# Designing a minibinder against a Saprospirales RelE/ParE family toxin

The target is a RelE/ParE family toxin from a type II toxin-antitoxin system of Saprospirales. Its site is a largely helical surface with exposed aromatic and aliphatic side chains, bordered by lysines and an arginine. The binder is a helical miniprotein of 85 residues. All structures and binding effects described here are computed predictions, not measurements.

Target sequence: MALRLEWTERAIIHLEELLNYWEDRNASKTYSLKLYSWIQTALKLLSYYPKSGRKTDNKRLFKKTVKDYFIYYTFDTNTLTIIAIIDIRRDPEYLKKFENIKIRH

Starting binder: NEEEEEALEILYLLIMEYMIEYKFDPDPETAKKIAKKIFKKNPKVNKKLKDIYAEDKDELKKKLKSAKDDDDIIKIFDEFFEENQ

Backbone model:
């Protein structure tokens, strides 16, 4: 049975920012709509198999790659929580700092 | 039935995930057709899907990367389910 999906405010903002970026860059919604659907596909599959992502150095934080983005998430018995969506090509120091951030429950 | 619909959805999502990773323009309609064909050949697939995601995901991904058409994808899944029975 699939886990319930929850989004942090940060993750919602990240999603909006990445979709707006591609719409502005391309002057079109074509790719942003595809990217949105691909993210939703990955999240739905994670809701069935939350352990299928990669573990980070933070024991509770997992990540899943979708195109140019890491989707960071946590989960428990009932819920999968999307924590952040971050461009893979970001500065490696930024990514390492984020993965070391303490996650509050 | 609901169990059958869930298995078809998971197969569809699994195929879409590999298409997204290895193809430039994944086609949801093609993924649905492939999932239905795989399910018809392997009606107990829902019991095996957890094993794919727990232990054999990387091996399956390698095989799917070399698939040239829909029939190759179906063959790869058929062989994978047979090996993991």
């Amino acid at each position: 049975m699939a886990l319930r999906l929850e989004w942090t405010e940060r993750a919602i903002i990240h999603l909006e920012e990445l979709l707006n970026y591609w719409e502005d860059r391309n002057a079109s919604k074509t790719y942003s709509l595809k990217l949105y659907s691909w993210i939703q596909t990955a999240l739905k599959l994670l809701s069935y198999y939350p352990k299928s992502g990669r573990k980070t150095d933070n024991k509770r934080l997992f990540k899943k790659t979708v195109k140019d983005y890491f989707i960071y998430y946590t989960f428990d018995t009932n819920t999968l929580t999307i924590i952040a969506i971050i461009d893979i090509r970001r500065d490696p120091e930024y990514l390492k700092k984020f993965e070391n951030i303490k996650i509050r429950h | 039935n609901e169990e059958e619909e869930e298995a078809l959805e998971i197969l569809y999502l699994l195929i879409m995930e590999y298409m997204i990773e290895y193809k430039f323009d994944p086609d949801p309609e093609t993924a649905k057709k492939i999932a239905k064909k795989i399910f018809k050949k392997n009606p107990k697939v829902n019991k095996k899907l957890k094993d794919i995601y727990a232990e054999d995901k990387d091996e399956l991904k390698k095989k799917l990367k070399s698939a040239k058409d829909d029939d190759d994808i179906i063959k790869i899944f058929d062989e994978f389910f047979e090996e993991n029975q």

In the starting model, binder helix 1 lays E6, E9, I10, L13, E17 and I20 along target W38, T41, K44, L45, Y48 and Y49. Binder E17 and D25 form salt bridges with target K64 and K34, respectively. Each mutant is made from, and compared with, the parent sequence, meaning the best design so far.

## 1. E9W

The E9W variant is predicted to lose much of its affinity for the target. Binder E9, on helix 1, lies against target Y48 and hydrogen-bonds to it. With tryptophan there, the model finds no reliable binding arrangement, perhaps because a bulky ring replaces the hydrogen-bond acceptor.

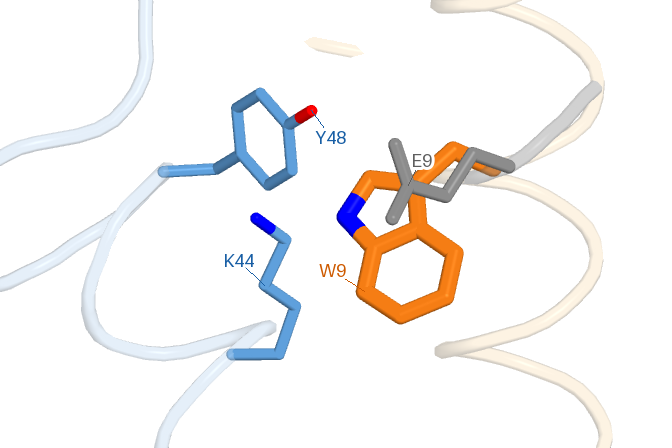
E9W overlaid on the earlier pose, with the old side chain in gray, the new one in orange and target K44 and Y48 in blue. Only one of the repeated predictions is pictured each time, with dashes for its possible hydrogen bonds; some don't hold up in repeat predictions, and the text doesn't count them.

## 2. L13R

When L13R is introduced into the parent sequence, predicted binding is greatly weakened. Binder L13 sits midway along helix 1, nestled among target T41, K44, L45 and Y48. The mutant cannot be placed with confidence, which suggests that this largely nonpolar patch, with a lysine beside it, accommodates a long cation poorly.

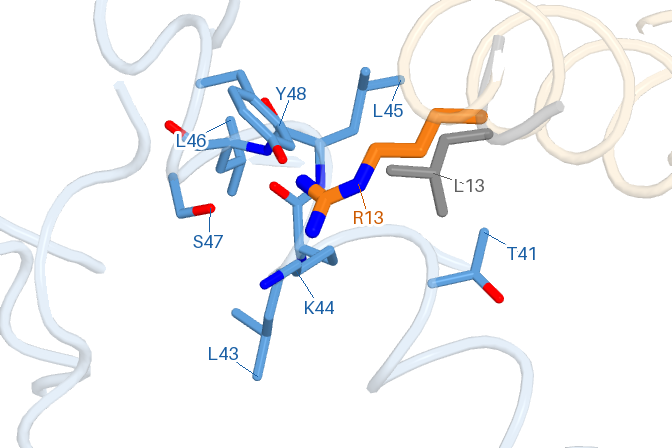
L13R overlaid on the earlier pose, with target T41 and L43 through Y48.

## 3. Y53N

For Y53N, the model expects binding to rise. Binder Y53, in a loop, rests on target L45, Y49 and S52, whereas asparagine only brushes target K51 and S52. Binder L49 and I52 now meet target Y49, and binder A54 reaches target R54, although binder K57 loses its hydrogen bond to the target S52 backbone. The smaller residue may let its neighbors settle closer. Y53N joins the parent sequence.

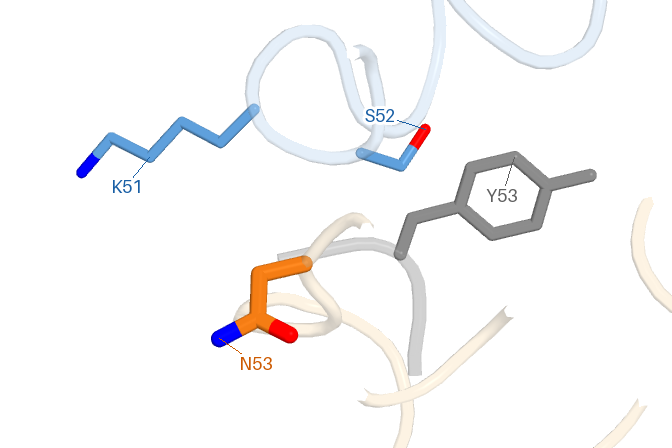
Y53N near target K51 and S52, with the old binder overlaid on the new pose.

## 4. Y22F

If the binder takes on Y22F, its engagement with the target will likely be preserved. Neither ring makes a lasting target contact from this helix 1 position, so the hydroxyl appears to matter little. The edit is not kept.

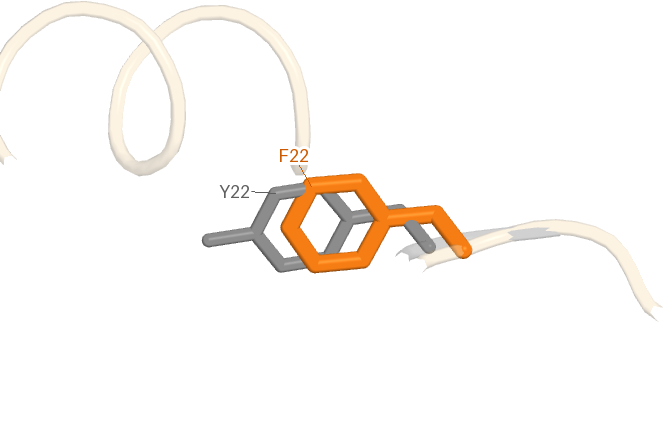
Y22F, with no target residue near enough to draw.

## 5. E17K+N46D

The E17K+N46D variant is predicted to lose affinity sharply. In the parent sequence, E17 on helix 1 pairs with target K64, and N46 on helix 3 grazes target Y49. The mutant has no dependable modelled complex. Turning a salt bridge into a repulsion is a plausible cause, but the two edits' effects cannot be separated.

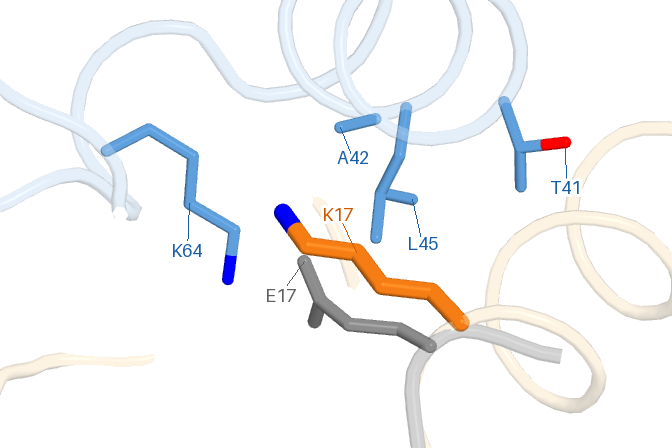
E17K overlaid on the earlier pose, with target T41, A42, L45 and K64.

## 6. E9Q

When E9Q is introduced, modelled binding is weakened. Glutamine retains the hydrogen bond to target Y48 but no longer packs against it, and binder K50 replaces binder I52 against target Y49. The hydrogen bond alone seems insufficient, and losing a negative charge near a basic surface may also hurt.

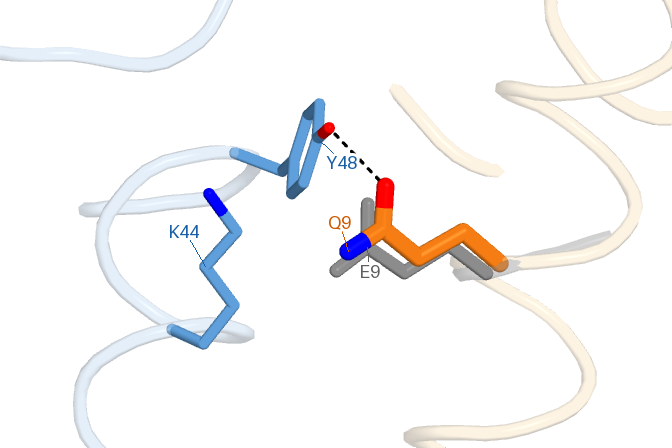
E9Q with target K44 and Y48.

## 7. I10M

For I10M, the model expects binding to fall steeply. Binder I10, on helix 1, sits against target Y48 and Y49, while the mutant's placement is too uncertain to assign contacts. Methionine is also hydrophobic, so the compact, branched shape of isoleucine may be what suits these rings.

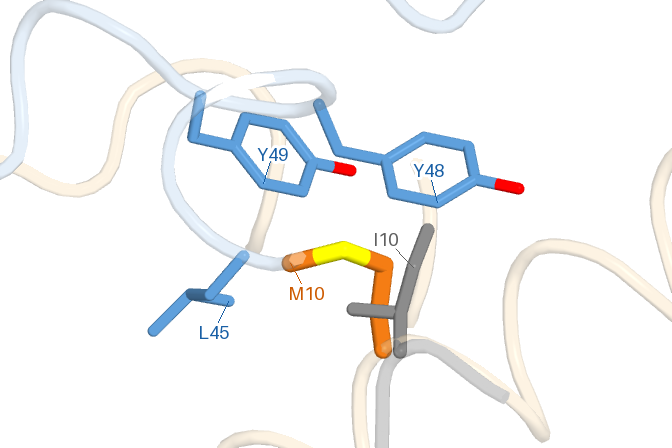
I10M with target L45, Y48 and Y49.

## 8. E6M+E17S

If the binder takes on E6M+E17S, its engagement will likely be severely impaired. On helix 1, binder E6 touches target Y48 and hydrogen-bonds to the target M1 backbone, while binder E17 pairs with target K64. No convincing complex emerges for the mutant. Both edits remove an interface carboxylate, and either or both could be responsible.

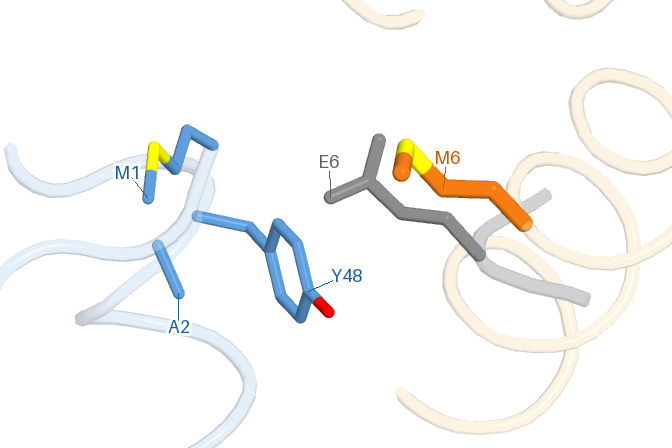
E6M with target M1, A2 and Y48.

## 9. E9D

The E9D variant is expected to lose affinity. Aspartate keeps the charge and the hydrogen bond to target Y48, but gives up the packing against it. Taken with E9Q, this suggests that binder position 9 benefits from both glutamate's length and its carboxylate.

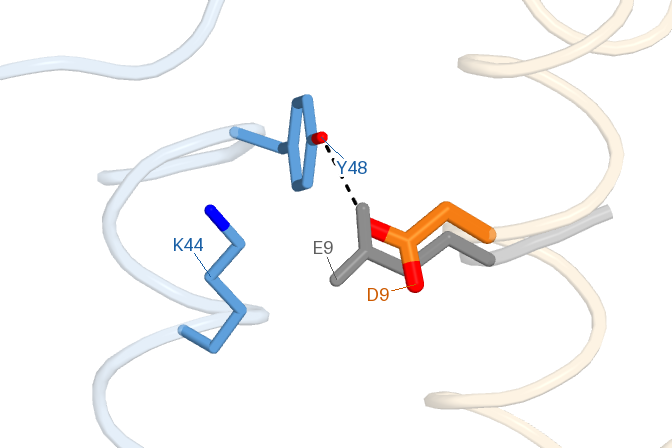
E9D with target K44 and Y48.

## 10. P26M

When P26M is introduced, predicted binding is much weaker. Binder P26, in the loop after helix 1, rests on target W38, and the model cannot settle on a trustworthy pose for the mutant. Proline both fits well against aromatic rings and stiffens loops, a combination that flexible methionine probably cannot supply.

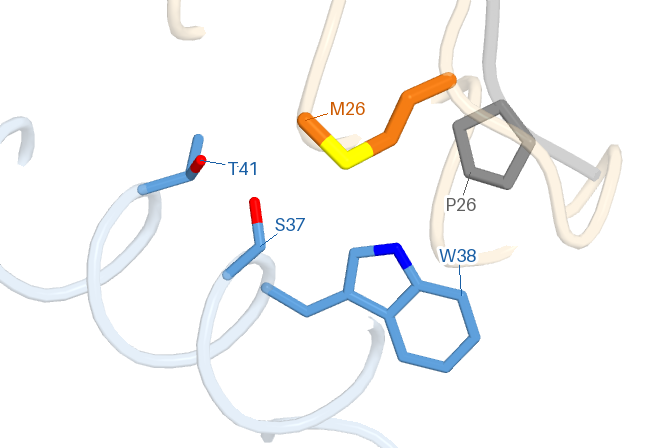
P26M with target S37, W38 and T41.

## 11. K44D

For K44D, the model expects binding to rise substantially. This binder loop position has no persistent target contact before or after. Elsewhere, binder L49 trades packing on target Y49 for a backbone hydrogen bond to it, binder K57 comes against the same tyrosine, and binder A54 and D58 let go of target R54. These shifts do not clearly explain the gain, though a more negative binder may suit the basic site. K44D is carried forward.

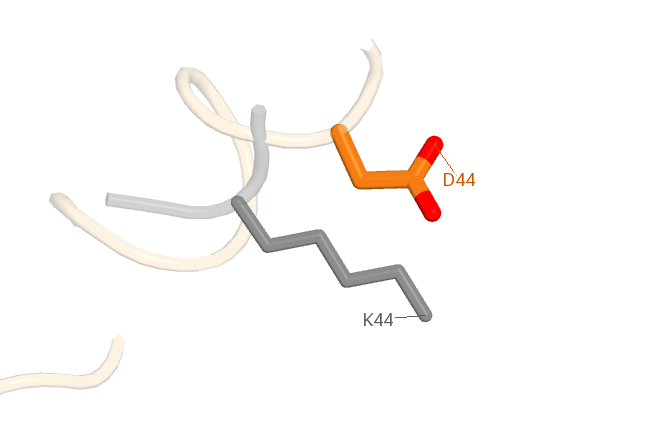
Binder edit K44D, with no target residue near enough to draw.

## 12. L14F

If the binder takes on L14F, its engagement will likely be greatly impaired. Binder L14, on helix 1, contacts target L45, and phenylalanine reaches target Y49 as well. The contact shifts that accompany K44D all reverse. The larger ring may displace its neighbors around target Y49, so touching more of the target need not help.

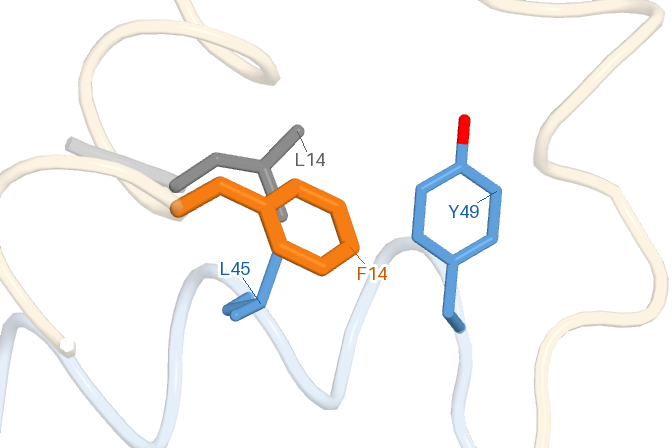
L14F with target L45 and Y49.

## 13. I52F

The I52F variant is predicted to gain affinity. Binder I52, in a loop, only skims target Y49, whereas phenylalanine lies against both target Y49 and S52. Binder A54 gains a backbone-to-backbone hydrogen bond with target K51, binder K57 leaves target Y49 to hydrogen-bond with target S52, and binder L49 swaps its hydrogen bond to target Y49 for packing. Here a ring seems to fill available space. I52F enters the parent sequence.

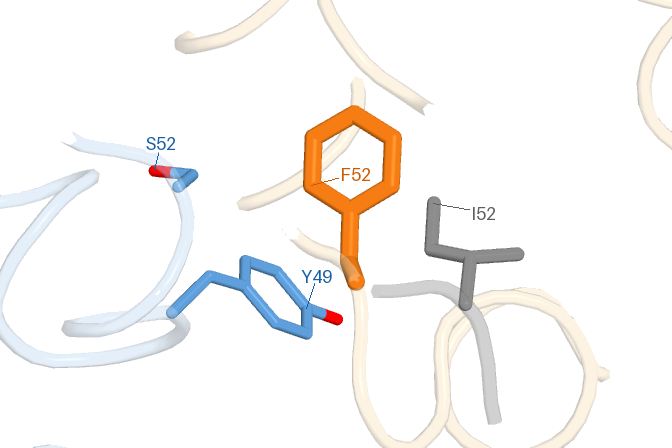
I52F near target Y49 and S52, with the old binder overlaid on the new pose.

## 14. E9A

When E9A is introduced, computed binding is weakened. Alanine loses both the hydrogen bond and the packing with target Y48, in keeping with a need for reach and a polar tip at this position.

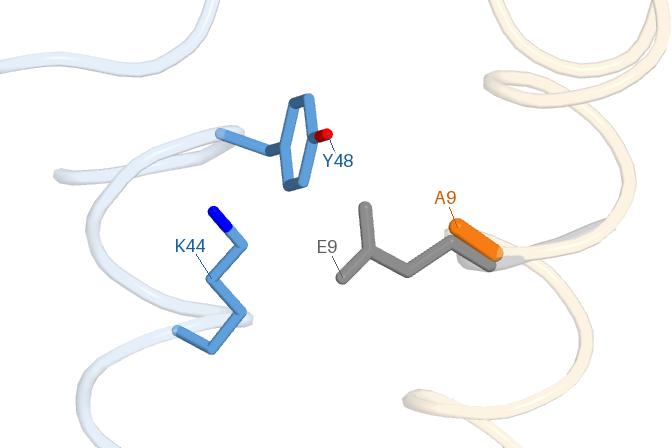
E9A with target K44 and Y48.

## 15. E17D+K32E

For E17D+K32E, the model expects binding to rise. Binder D17 keeps glutamate's contact with target L45 and its salt bridge to target K64, while position 32, on helix 2, makes no stable target contact with either side chain. Binder M16 now meets target T41, and target K67 gains packing from binder I20 and a backbone hydrogen bond from binder K23. Binder K57 loses its bond to target S52. The shorter acid may draw helix 1 closer, or the added negative charge may help, but neither edit is tested alone. Both are kept.

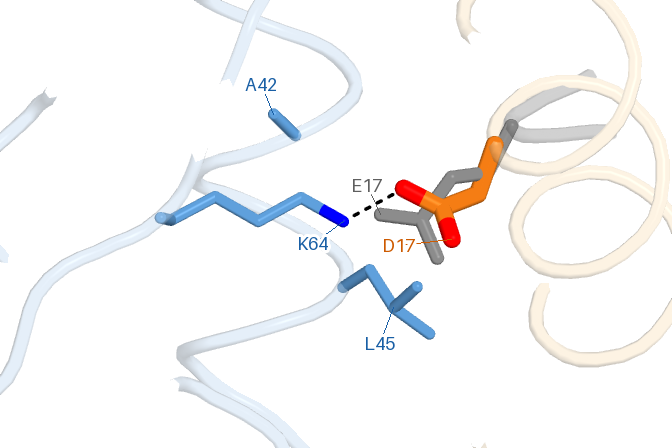
E17D with target A42, L45 and K64.

## 16. E9M+N53L

If the binder takes on E9M+N53L, its engagement will likely be strongly impaired. Binder M9 loses the hydrogen bond to target Y48 and hardly reaches it, while binder position 53 moves from target K51 to Y49. Binder L13, L49 and F52 lose their packing on target T41, Y49 and S52, respectively. Earlier results at both positions suggest that each edit could contribute.

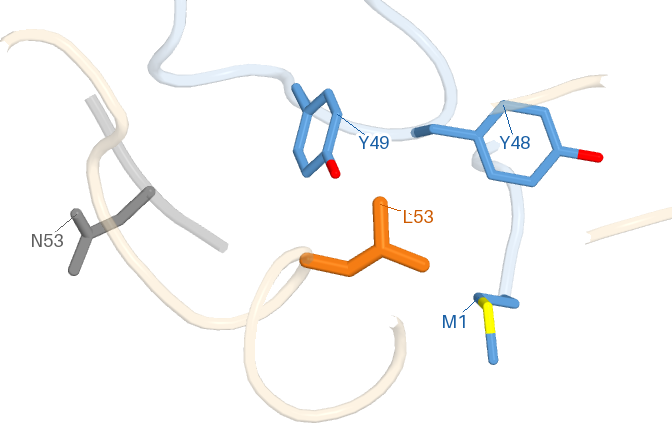
N53L near target M1, Y48 and Y49, with the old binder overlaid on the new pose.

## 17. I20H

The I20H variant is predicted to lose a great deal of affinity. At this helix 1 position, histidine still contacts target W38 and T41 and keeps the backbone hydrogen bond to target K67, but stops packing against that lysine. Binder M16, K23 and P26 also lose their respective contacts with target T41, K67 and W38. A flat, polar ring may unseat this end of the interface.

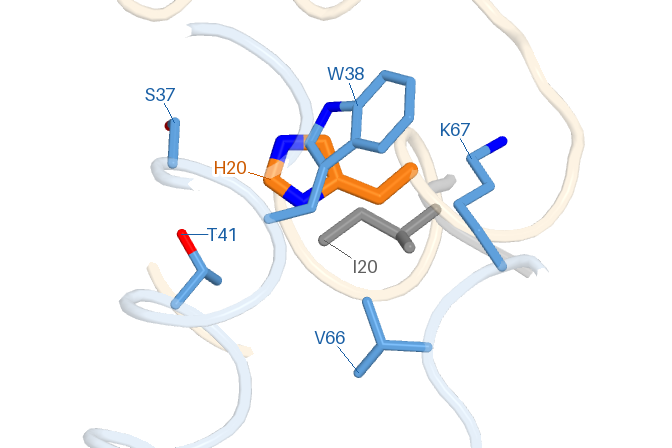
I20H with target S37, W38, T41, V66 and K67.

## 18. N46L

When N46L is introduced, predicted binding is essentially unchanged. Leucine, like asparagine, only grazes target Y49 from helix 3. Binder K23 loses its backbone hydrogen bond to target K67 at no evident cost. The parent sequence stays as it is.

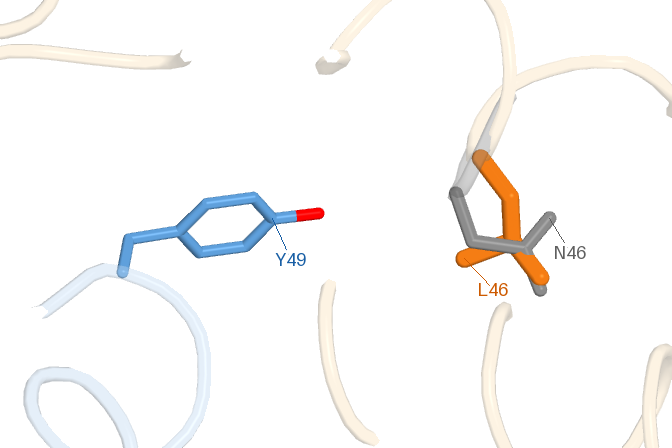
N46L with target Y49.

## The best design

The best design is Y53N+K44D+I52F+E17D+K32E. It is predicted to bind far better than the starting binder, and its interface is modelled with confidence.

Final binder: NEEEEEALEILYLLIMDYMIEYKFDPDPETAEKIAKKIFKKNPDVNKKLKDFNAEDKDELKKKLKSAKDDDDIIKIFDEFFEENQ

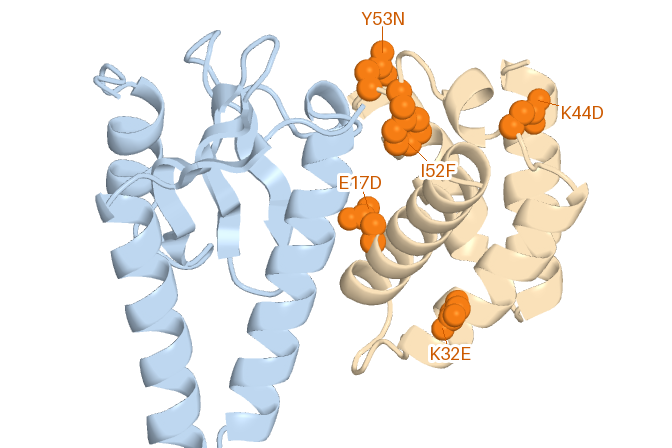
The final complex, with the target in pale blue, the binder in pale orange and side chains that differ from the start as orange spheres.

## What this target wants from a binder

The predictions favor a helix with closely fitting aliphatic side chains. Binder I10, L13, L14 and I20 cover the target surface from Y49 and Y48 through L45 to T41 and W38, and binder P26 adds a proline against target W38. Acids complete this face: glutamate at binder position 9 for target Y48, an acid at 17 for target K64, and binder D25, which is never varied, for target K34.

In the binder loop beside target Y49, K51 and S52, the predictions favor an aromatic ring at 52 and a small polar residue at 53. Away from direct contact, they favor aspartate over lysine at binder position 44, and possibly an acid at 32.

The edits to avoid, according to the model, are those that add bulk, polarity or flexibility at binder positions 10, 13, 14, 20 and 26, or that replace E9. Removing the acid at 17 or placing leucine at 53 also looks unfavorable, although that evidence comes only from paired edits.